# Editing a minibinder against a Papilio odorant-binding protein

The target is general odorant-binding protein 83a-like from Papilio.

Target sequence: MQISAILICLLVIQGSQVHATFKRGILECVEESKVSPQLVLQVTSGNWDVREDYRLKVWALCLLLKAKMMSKDGVFHLDVALTGVPENERRTVDKAIDDCLYKTIHKPEETAWHFLRCYHKNHPKYSFL

Starting binder: NRELLRFFEEQFRRIFERMGSVIDIAEESEEKYERYEQAYKDQGDPEAAQKQARAIDEMRERARQRLAQLLLQLLQLLLLFFLVFFQ

All structures here are computed, so every effect on binding is a prediction and not a measurement.

## The binder's helices and connecting loop

Trial 1 makes the edit L80A in the binder's second helix. Engagement of the target by this variant is predicted to persist essentially unchanged. Leu80 has no lasting contact with the target, while the smaller alanine rests against the target's Leu7. That small nonpolar contact brings no evident gain, and the starting design remains the reference.

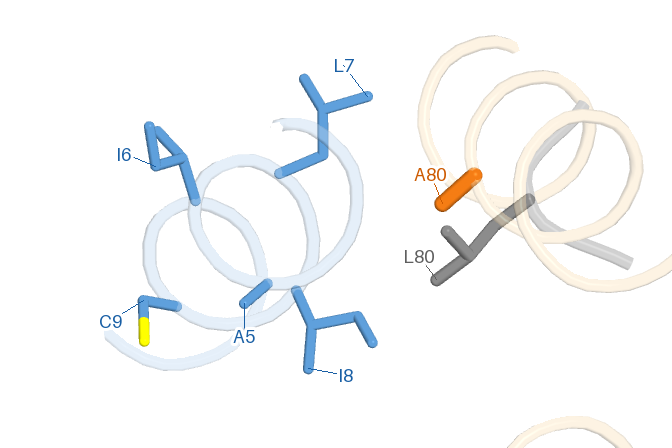
L80A near the target's Ile6, Leu7 and Ile8, with the old side chain in gray, the new one in orange and target residues in blue. Only one of the repeated predictions is pictured each time, with dashes for its possible hydrogen bonds; the text follows the consensus of the predictions, so the two can differ.

Trial 2 tests S21A in the first helix. With this edit, the binder's modeled hold on the target is about the same. Serine and alanine both only graze the target's Arg90, so the lost hydroxyl seems to contribute little. The edit is not kept.

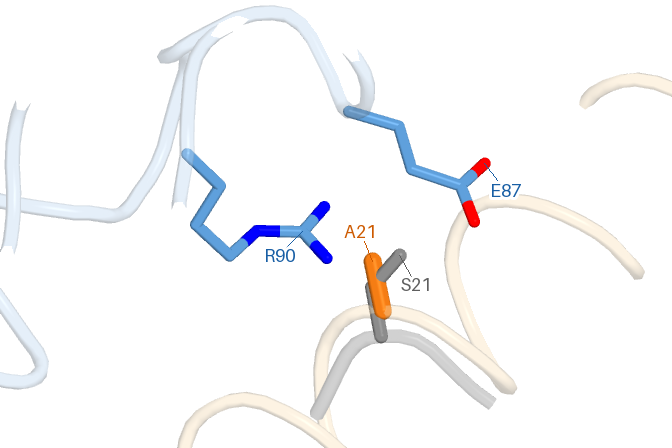
S21A beside the target's Glu87 and Arg90.

Trial 3 combines F7M, R18Y and R62A. The predicted interface after these edits is far less stable, and no reliable binding pose emerges. In the reference, the binder's Phe7 and Arg18 make no regular target contact, but its Arg62 lies against the target's His77 and Val80 and forms a salt bridge with Asp79. Alanine has neither the reach nor the charge for this, which makes R62A the likeliest cause, although it is not tested alone. All three edits are dropped.

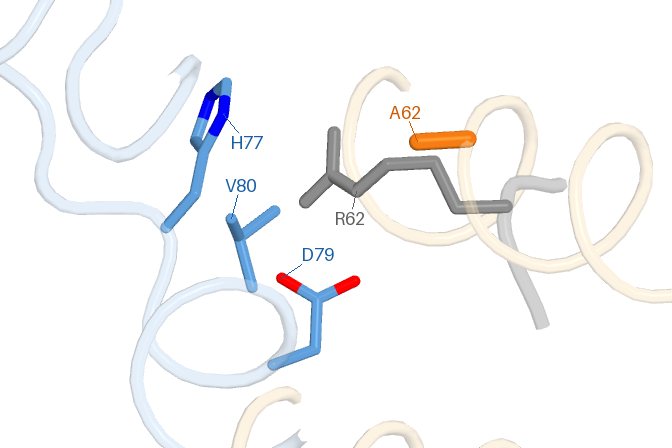
R62A with the target's His77, Asp79 and Val80.

Trial 4 places N1S at the binder's amino terminus. Predicted engagement of the target stays much as it was. Neither asparagine nor serine settles against the target, and the reference stands.

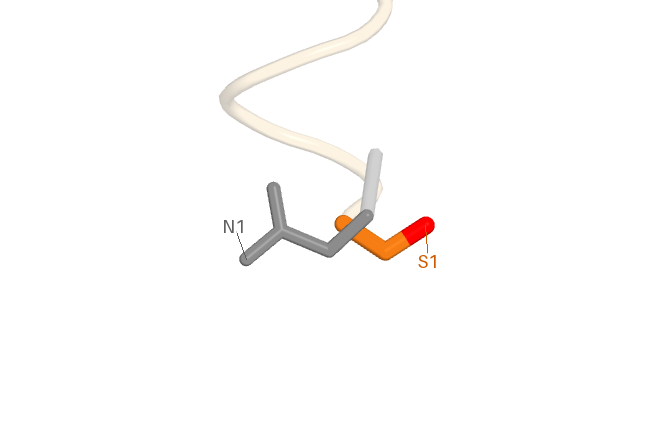
N1S, with no target residue close enough to be drawn.

Trial 5 brings together Y40F, D45R and A55L. With these edits, the binder's hold is predicted to loosen. Binder position 40 keeps its contact with the target's Ile105 but exchanges Thr104 for Val75. In the binder's loop, Asp45 lay against Ile105, whereas Arg45 forms a salt bridge with the target's Asp73, as the binder's Lys51 now does too. Leu55 reaches the target's His77, where alanine only brushed Val75.

Meanwhile, the binder's Tyr36 loses its hydrogen bond to the target's Asp98 and its contact with Lys103. The new charge pairs may draw the binder into a less favorable position, but no single edit can be blamed, and none is retained.

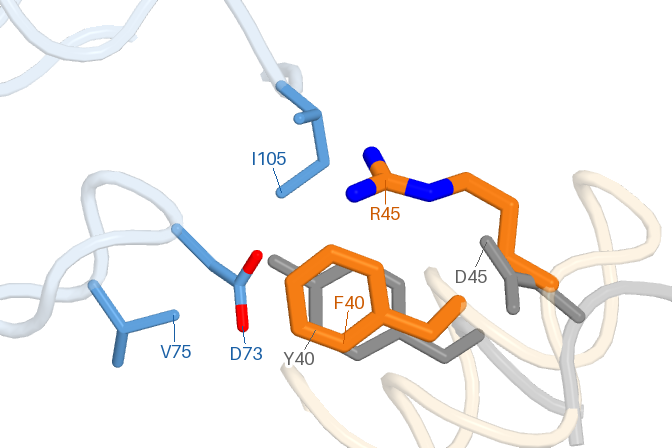
Y40F and D45R near the target's Asp73, Val75 and Ile105, with the old binder laid onto the new pose.

## Around the target's Asp79 and Arg90

Trial 6 combines L4V, I25H and E58Q. The modeled interface afterward is plausibly as stable as before. In the first helix, the binder's Ile25 nestles against the target's Asp79, Leu82 and Arg90. Histidine keeps the Arg90 contact and hydrogen-bonds to Glu87 and Arg90, apparently trading nonpolar packing for polar bonds. Binder position 4 stays clear of the target, and position 58 still only skims its His77. The reference is unchanged.

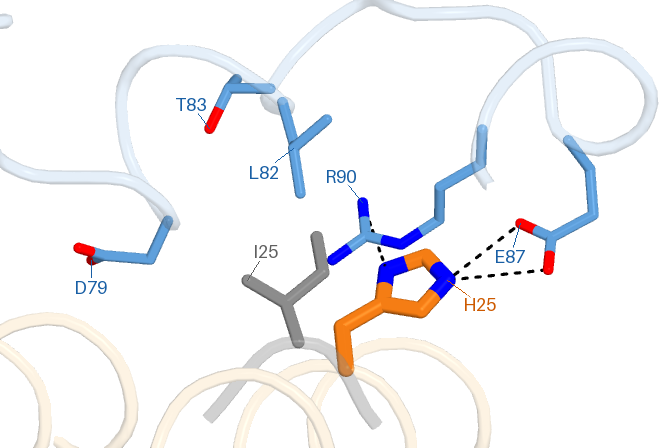
I25H among the target's Asp79, Leu82, Glu87 and Arg90.

Trial 7 makes F7V, K51Y and R62Y. Predicted engagement by this variant wanes sharply, leaving no dependable pose. The binder's Lys51 had rested on the target's Asp73, and Arg62 had paired with Asp79, so the tyrosines remove positive charge beside both acids. This echoes trial 3, but both trials also replace Phe7, which might matter to the binder's own fold. The case for Arg62 is therefore suggestive only. The edits are discarded.

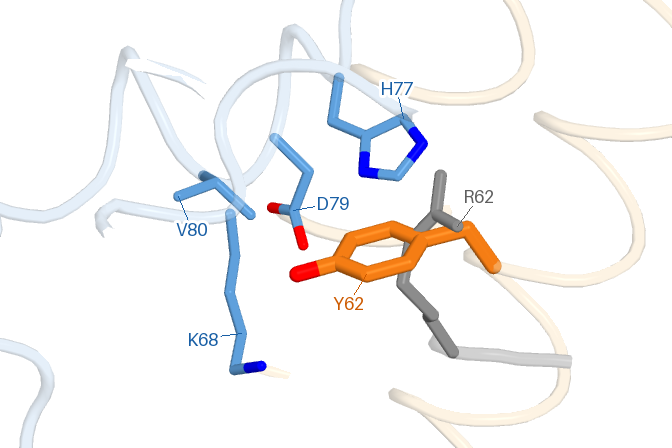
R62Y near the target's His77, Asp79 and Val80.

Trial 8 tests I25F alone. With it, the binder's modeled hold loosens greatly, and its placement on the target becomes uncertain. Phenylalanine is nonpolar like isoleucine, but its broad, rigid ring probably fits poorly among the target's Asp79, Leu82 and Arg90. Unlike the smaller histidine ring, it offers no hydrogen bonds in return. Ile25 stays.

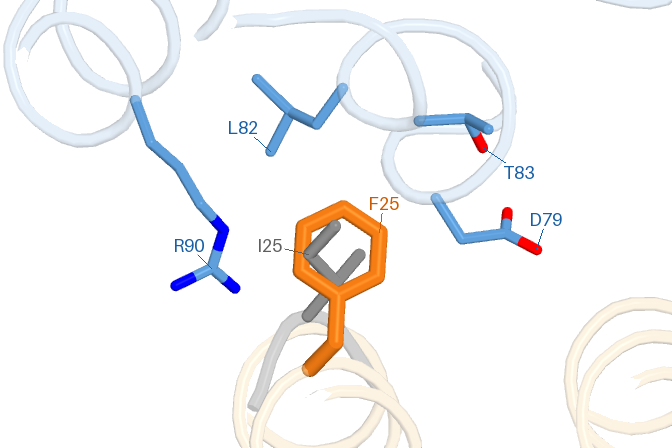
I25F facing the target's Asp79, Leu82 and Arg90.

Trial 9 tests I25H by itself. The predicted interface is about as stable as that of the reference. Histidine again gives up the contacts with the target's Asp79 and Leu82, lies against Arg90 and hydrogen-bonds to Glu87. Elsewhere on the binder, Glu28 pairs with Arg90 instead of sitting near the like-charged Asp94, and Tyr33 gains a hydrogen bond to the target's backbone at Asp79. These gains seem only to offset the lost packing, and the edit is not adopted.

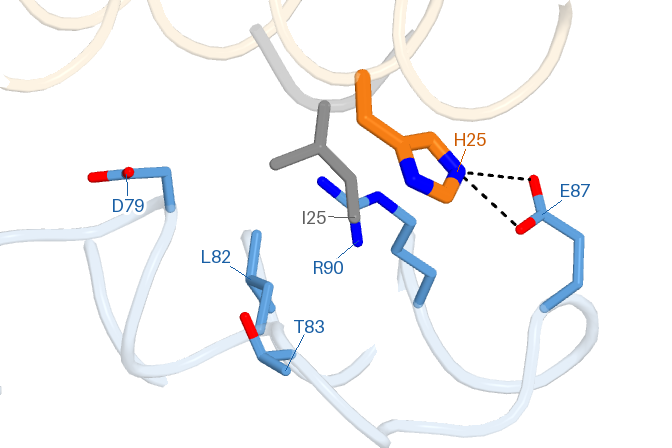
I25H with the target's Leu82, Glu87 and Arg90.

Trial 10 makes I25A. Engagement of the target is predicted to wane, and the pose is no longer well defined. A methyl group probably cannot fill the space that isoleucine occupies beside the target's Asp79, Leu82 and Arg90. Together, the variants suggest that binder position 25 needs a medium-sized side chain that either packs closely or compensates with hydrogen bonds. The reference keeps isoleucine.

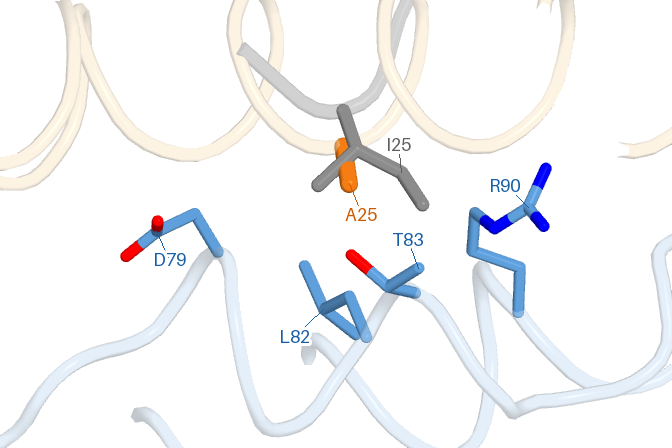
I25A opposite the target's Asp79, Leu82 and Arg90.

## The rim of the interface

Trial 11 returns to the second helix with L80M. The binder's predicted hold is essentially unchanged. The flexible methionine finds no more lasting contact with the target than leucine does, and it is not kept.

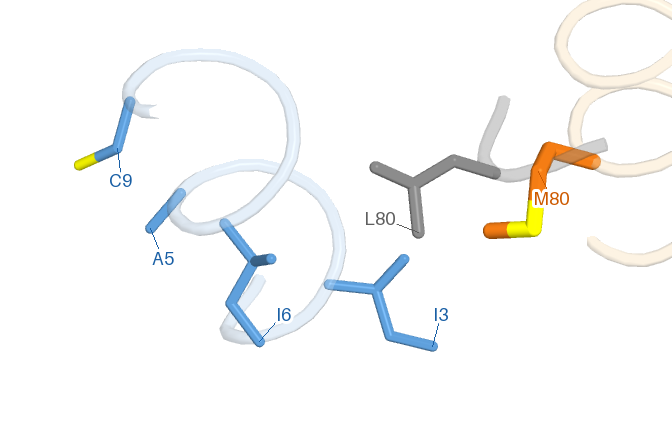
L80M near the target's Ile3, Ile6 and Cys9.

Trial 12 reverses a charge in the first helix with D24K. The modeled interface is plausibly as stable as before. The binder's Asp24 sits close to the target's Glu87, another negative charge, whereas lysine makes no persistent contact. Relieving that repulsion brings no clear benefit, perhaps because it is weak at an exposed edge. The reference stands.

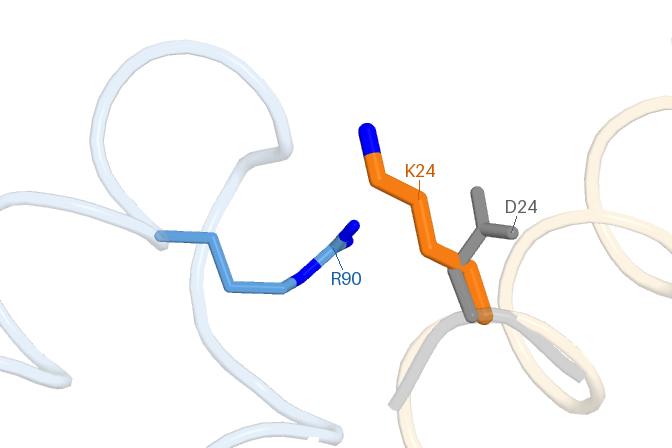
D24K beside the target's Arg90.

Trial 13 tests L80Q. Computed engagement of the target persists at about the same level. Glutamine leans on the target's Leu7, which leucine does not steadily reach. With small, nonpolar and polar replacements all faring alike, binder position 80 appears permissive. Leu80 remains.

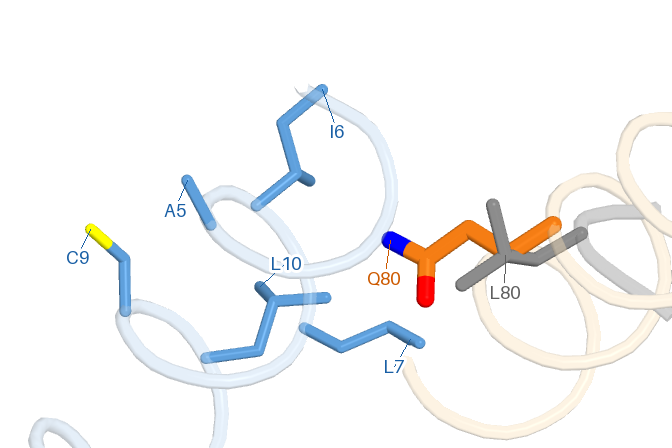
L80Q near the target's Ile6, Leu7 and Leu10.

Trial 14 makes R54S in the second helix. With this edit, the binder's hold is predicted to tighten greatly. Arg54 only grazes the target's Asp73, and serine makes no steady contact. Elsewhere, the binder's Tyr40 gains contact with the target's Lys103, while its Tyr33 loses a hydrogen bond to Asp79.

These small shifts do not explain so large an effect. One possibility is that removing a long side chain with no firm partner lets the helices seat more comfortably. The R54S variant becomes the reference.

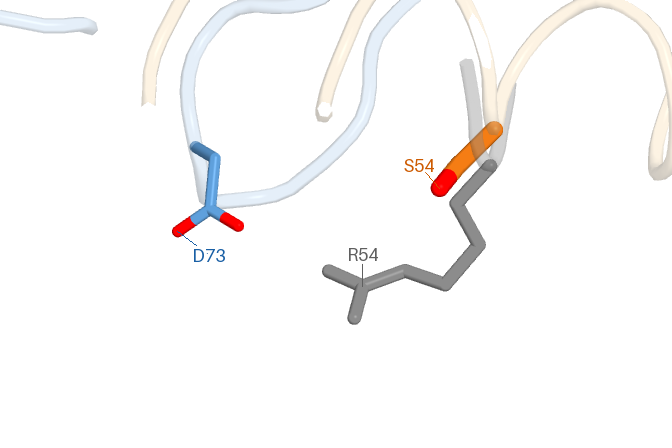
R54S beside the target's Asp73.

## Along the target's Glu87 to Ile105

Trial 15 adds Q43R near the end of the first helix. The predicted interface is far less stable than that of the new reference. The binder's Gln43 hydrogen-bonds to the target's backbone at Lys103 and rests on Thr104, and arginine keeps only the Thr104 contact. The lost bond is a plausible cause, as is a longer, positive side chain near a lysine. New hydrogen bonds from the binder's Ser29 and Tyr33 to the target's Asp79 do not compensate, and the edit is dropped.

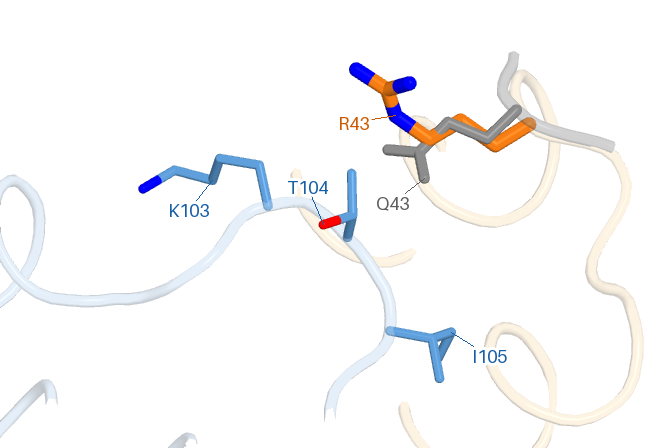
Q43R with the target's Lys103, Thr104 and Ile105.

Trial 16 combines D24E, Y40F and D57P. Engagement of the target by this variant is predicted to intensify. The binder's Asp24 has no steady contact in the current reference, while the longer glutamate forms a salt bridge with the target's Arg90, despite lying near Glu87. Phe40 keeps tyrosine's nonpolar contact with the target's Ile105 but leaves Lys103 and Thr104. Position 57, in the second helix, makes no lasting target contact as either aspartate or proline.

The binder's Ser29 also shifts from the target's Leu78 to Asp79, bonding to its backbone, and Tyr33 gains contact with His77 while losing its bond to the Phe76 backbone. The salt bridge is an appealing explanation, but no edit is isolated, and Y40F also appears in the poorer variant of trial 5. All three edits join R54S in the reference.

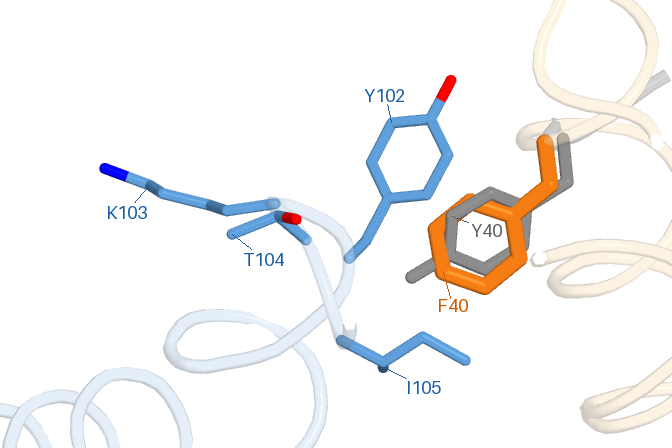
Y40F near the target's Lys103, Thr104 and Ile105.

Trial 17 makes E28Q, K51R and M59F. With these edits, the binder's modeled hold loosens markedly. Gln28 removes the like-charge pairing of Glu28 with the target's Asp94. Arg51 keeps lysine's contact with the target's Asp73 but loses Ile105, and Phe59 lies against Asp79 as methionine did. The binder's Glu24 loses its salt bridge to Arg90, and its Ser29 slips from Asp79 back to Leu78. Bulkier side chains on the second helix may displace the first, though the edits cannot be separated. None is carried forward.

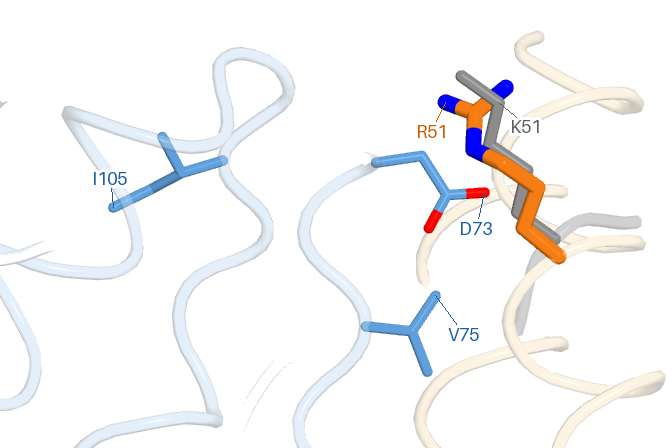
K51R near the target's Asp73, Val75 and Ile105.

Trial 18 tests Y36Q in the first helix. The predicted interface is about as stable as before. The binder's Tyr36 hydrogen-bonds to the target's Asp98 and rests on Leu101, while glutamine merely brushes Tyr102. Those tyrosine contacts thus seem dispensable in this design, and the reference stays as it is.

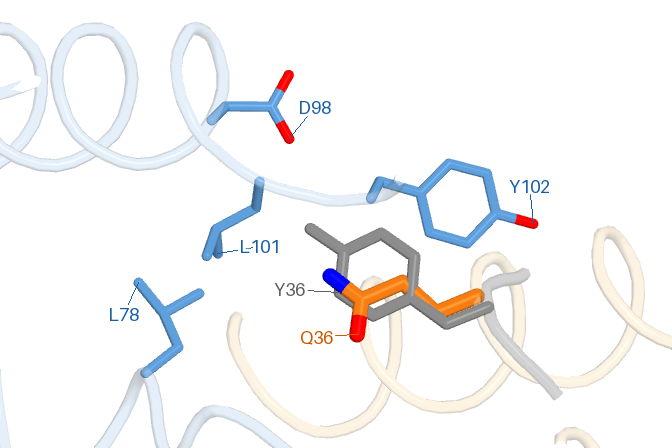
Y36Q among the target's Asp98, Leu101 and Tyr102.

## The whole interface

The best design is the reference from trial 16, carrying D24E, Y40F, R54S and D57P. It is predicted to bind far better than the starting design, with a confidently modeled interface.

Final binder: NRELLRFFEEQFRRIFERMGSVIEIAEESEEKYERYEQAFKDQGDPEAAQKQASAIPEMRERARQRLAQLLLQLLQLLLLFFLVFFQ

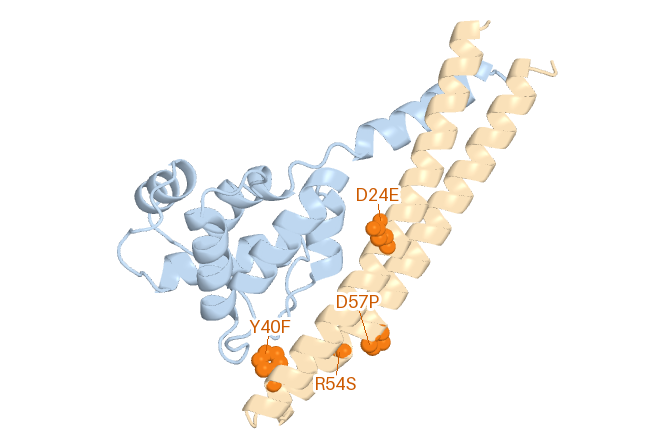
The final complex, with the target in pale blue, the binder in pale orange and side chains that differ from the start as orange spheres.

The predictions favor a binder that surrounds the target's His77 to Leu82 with both helices. Binder position 25 needs a medium-sized side chain against Asp79, Leu82 and Arg90: isoleucine serves, and histidine is tolerated. Arginine at binder position 62 pairs with Asp79 and appears important, although it is never edited alone. The binder's Ser29 and Tyr33 supply hydrogen bonds at Asp79, and its Lys32 pairs with Asp94, but none of these is tested directly.

Toward the edges, the favored design offers Glu24 to the target's Arg90, and Phe40, Ala48 and Lys51 to its Ile105. Glutamine is preferred to arginine at binder position 43, and the clearest single-edit gain comes from a small serine at 54. Binder positions 1, 21, 36 and 80 tolerate the replacements tried. The models argue against alanine or phenylalanine at 25 and, less certainly, against removing the charge at 62 or enlarging 51 and 59 together. They also caution against counting on a new salt bridge or hydrogen bond when it costs contacts elsewhere.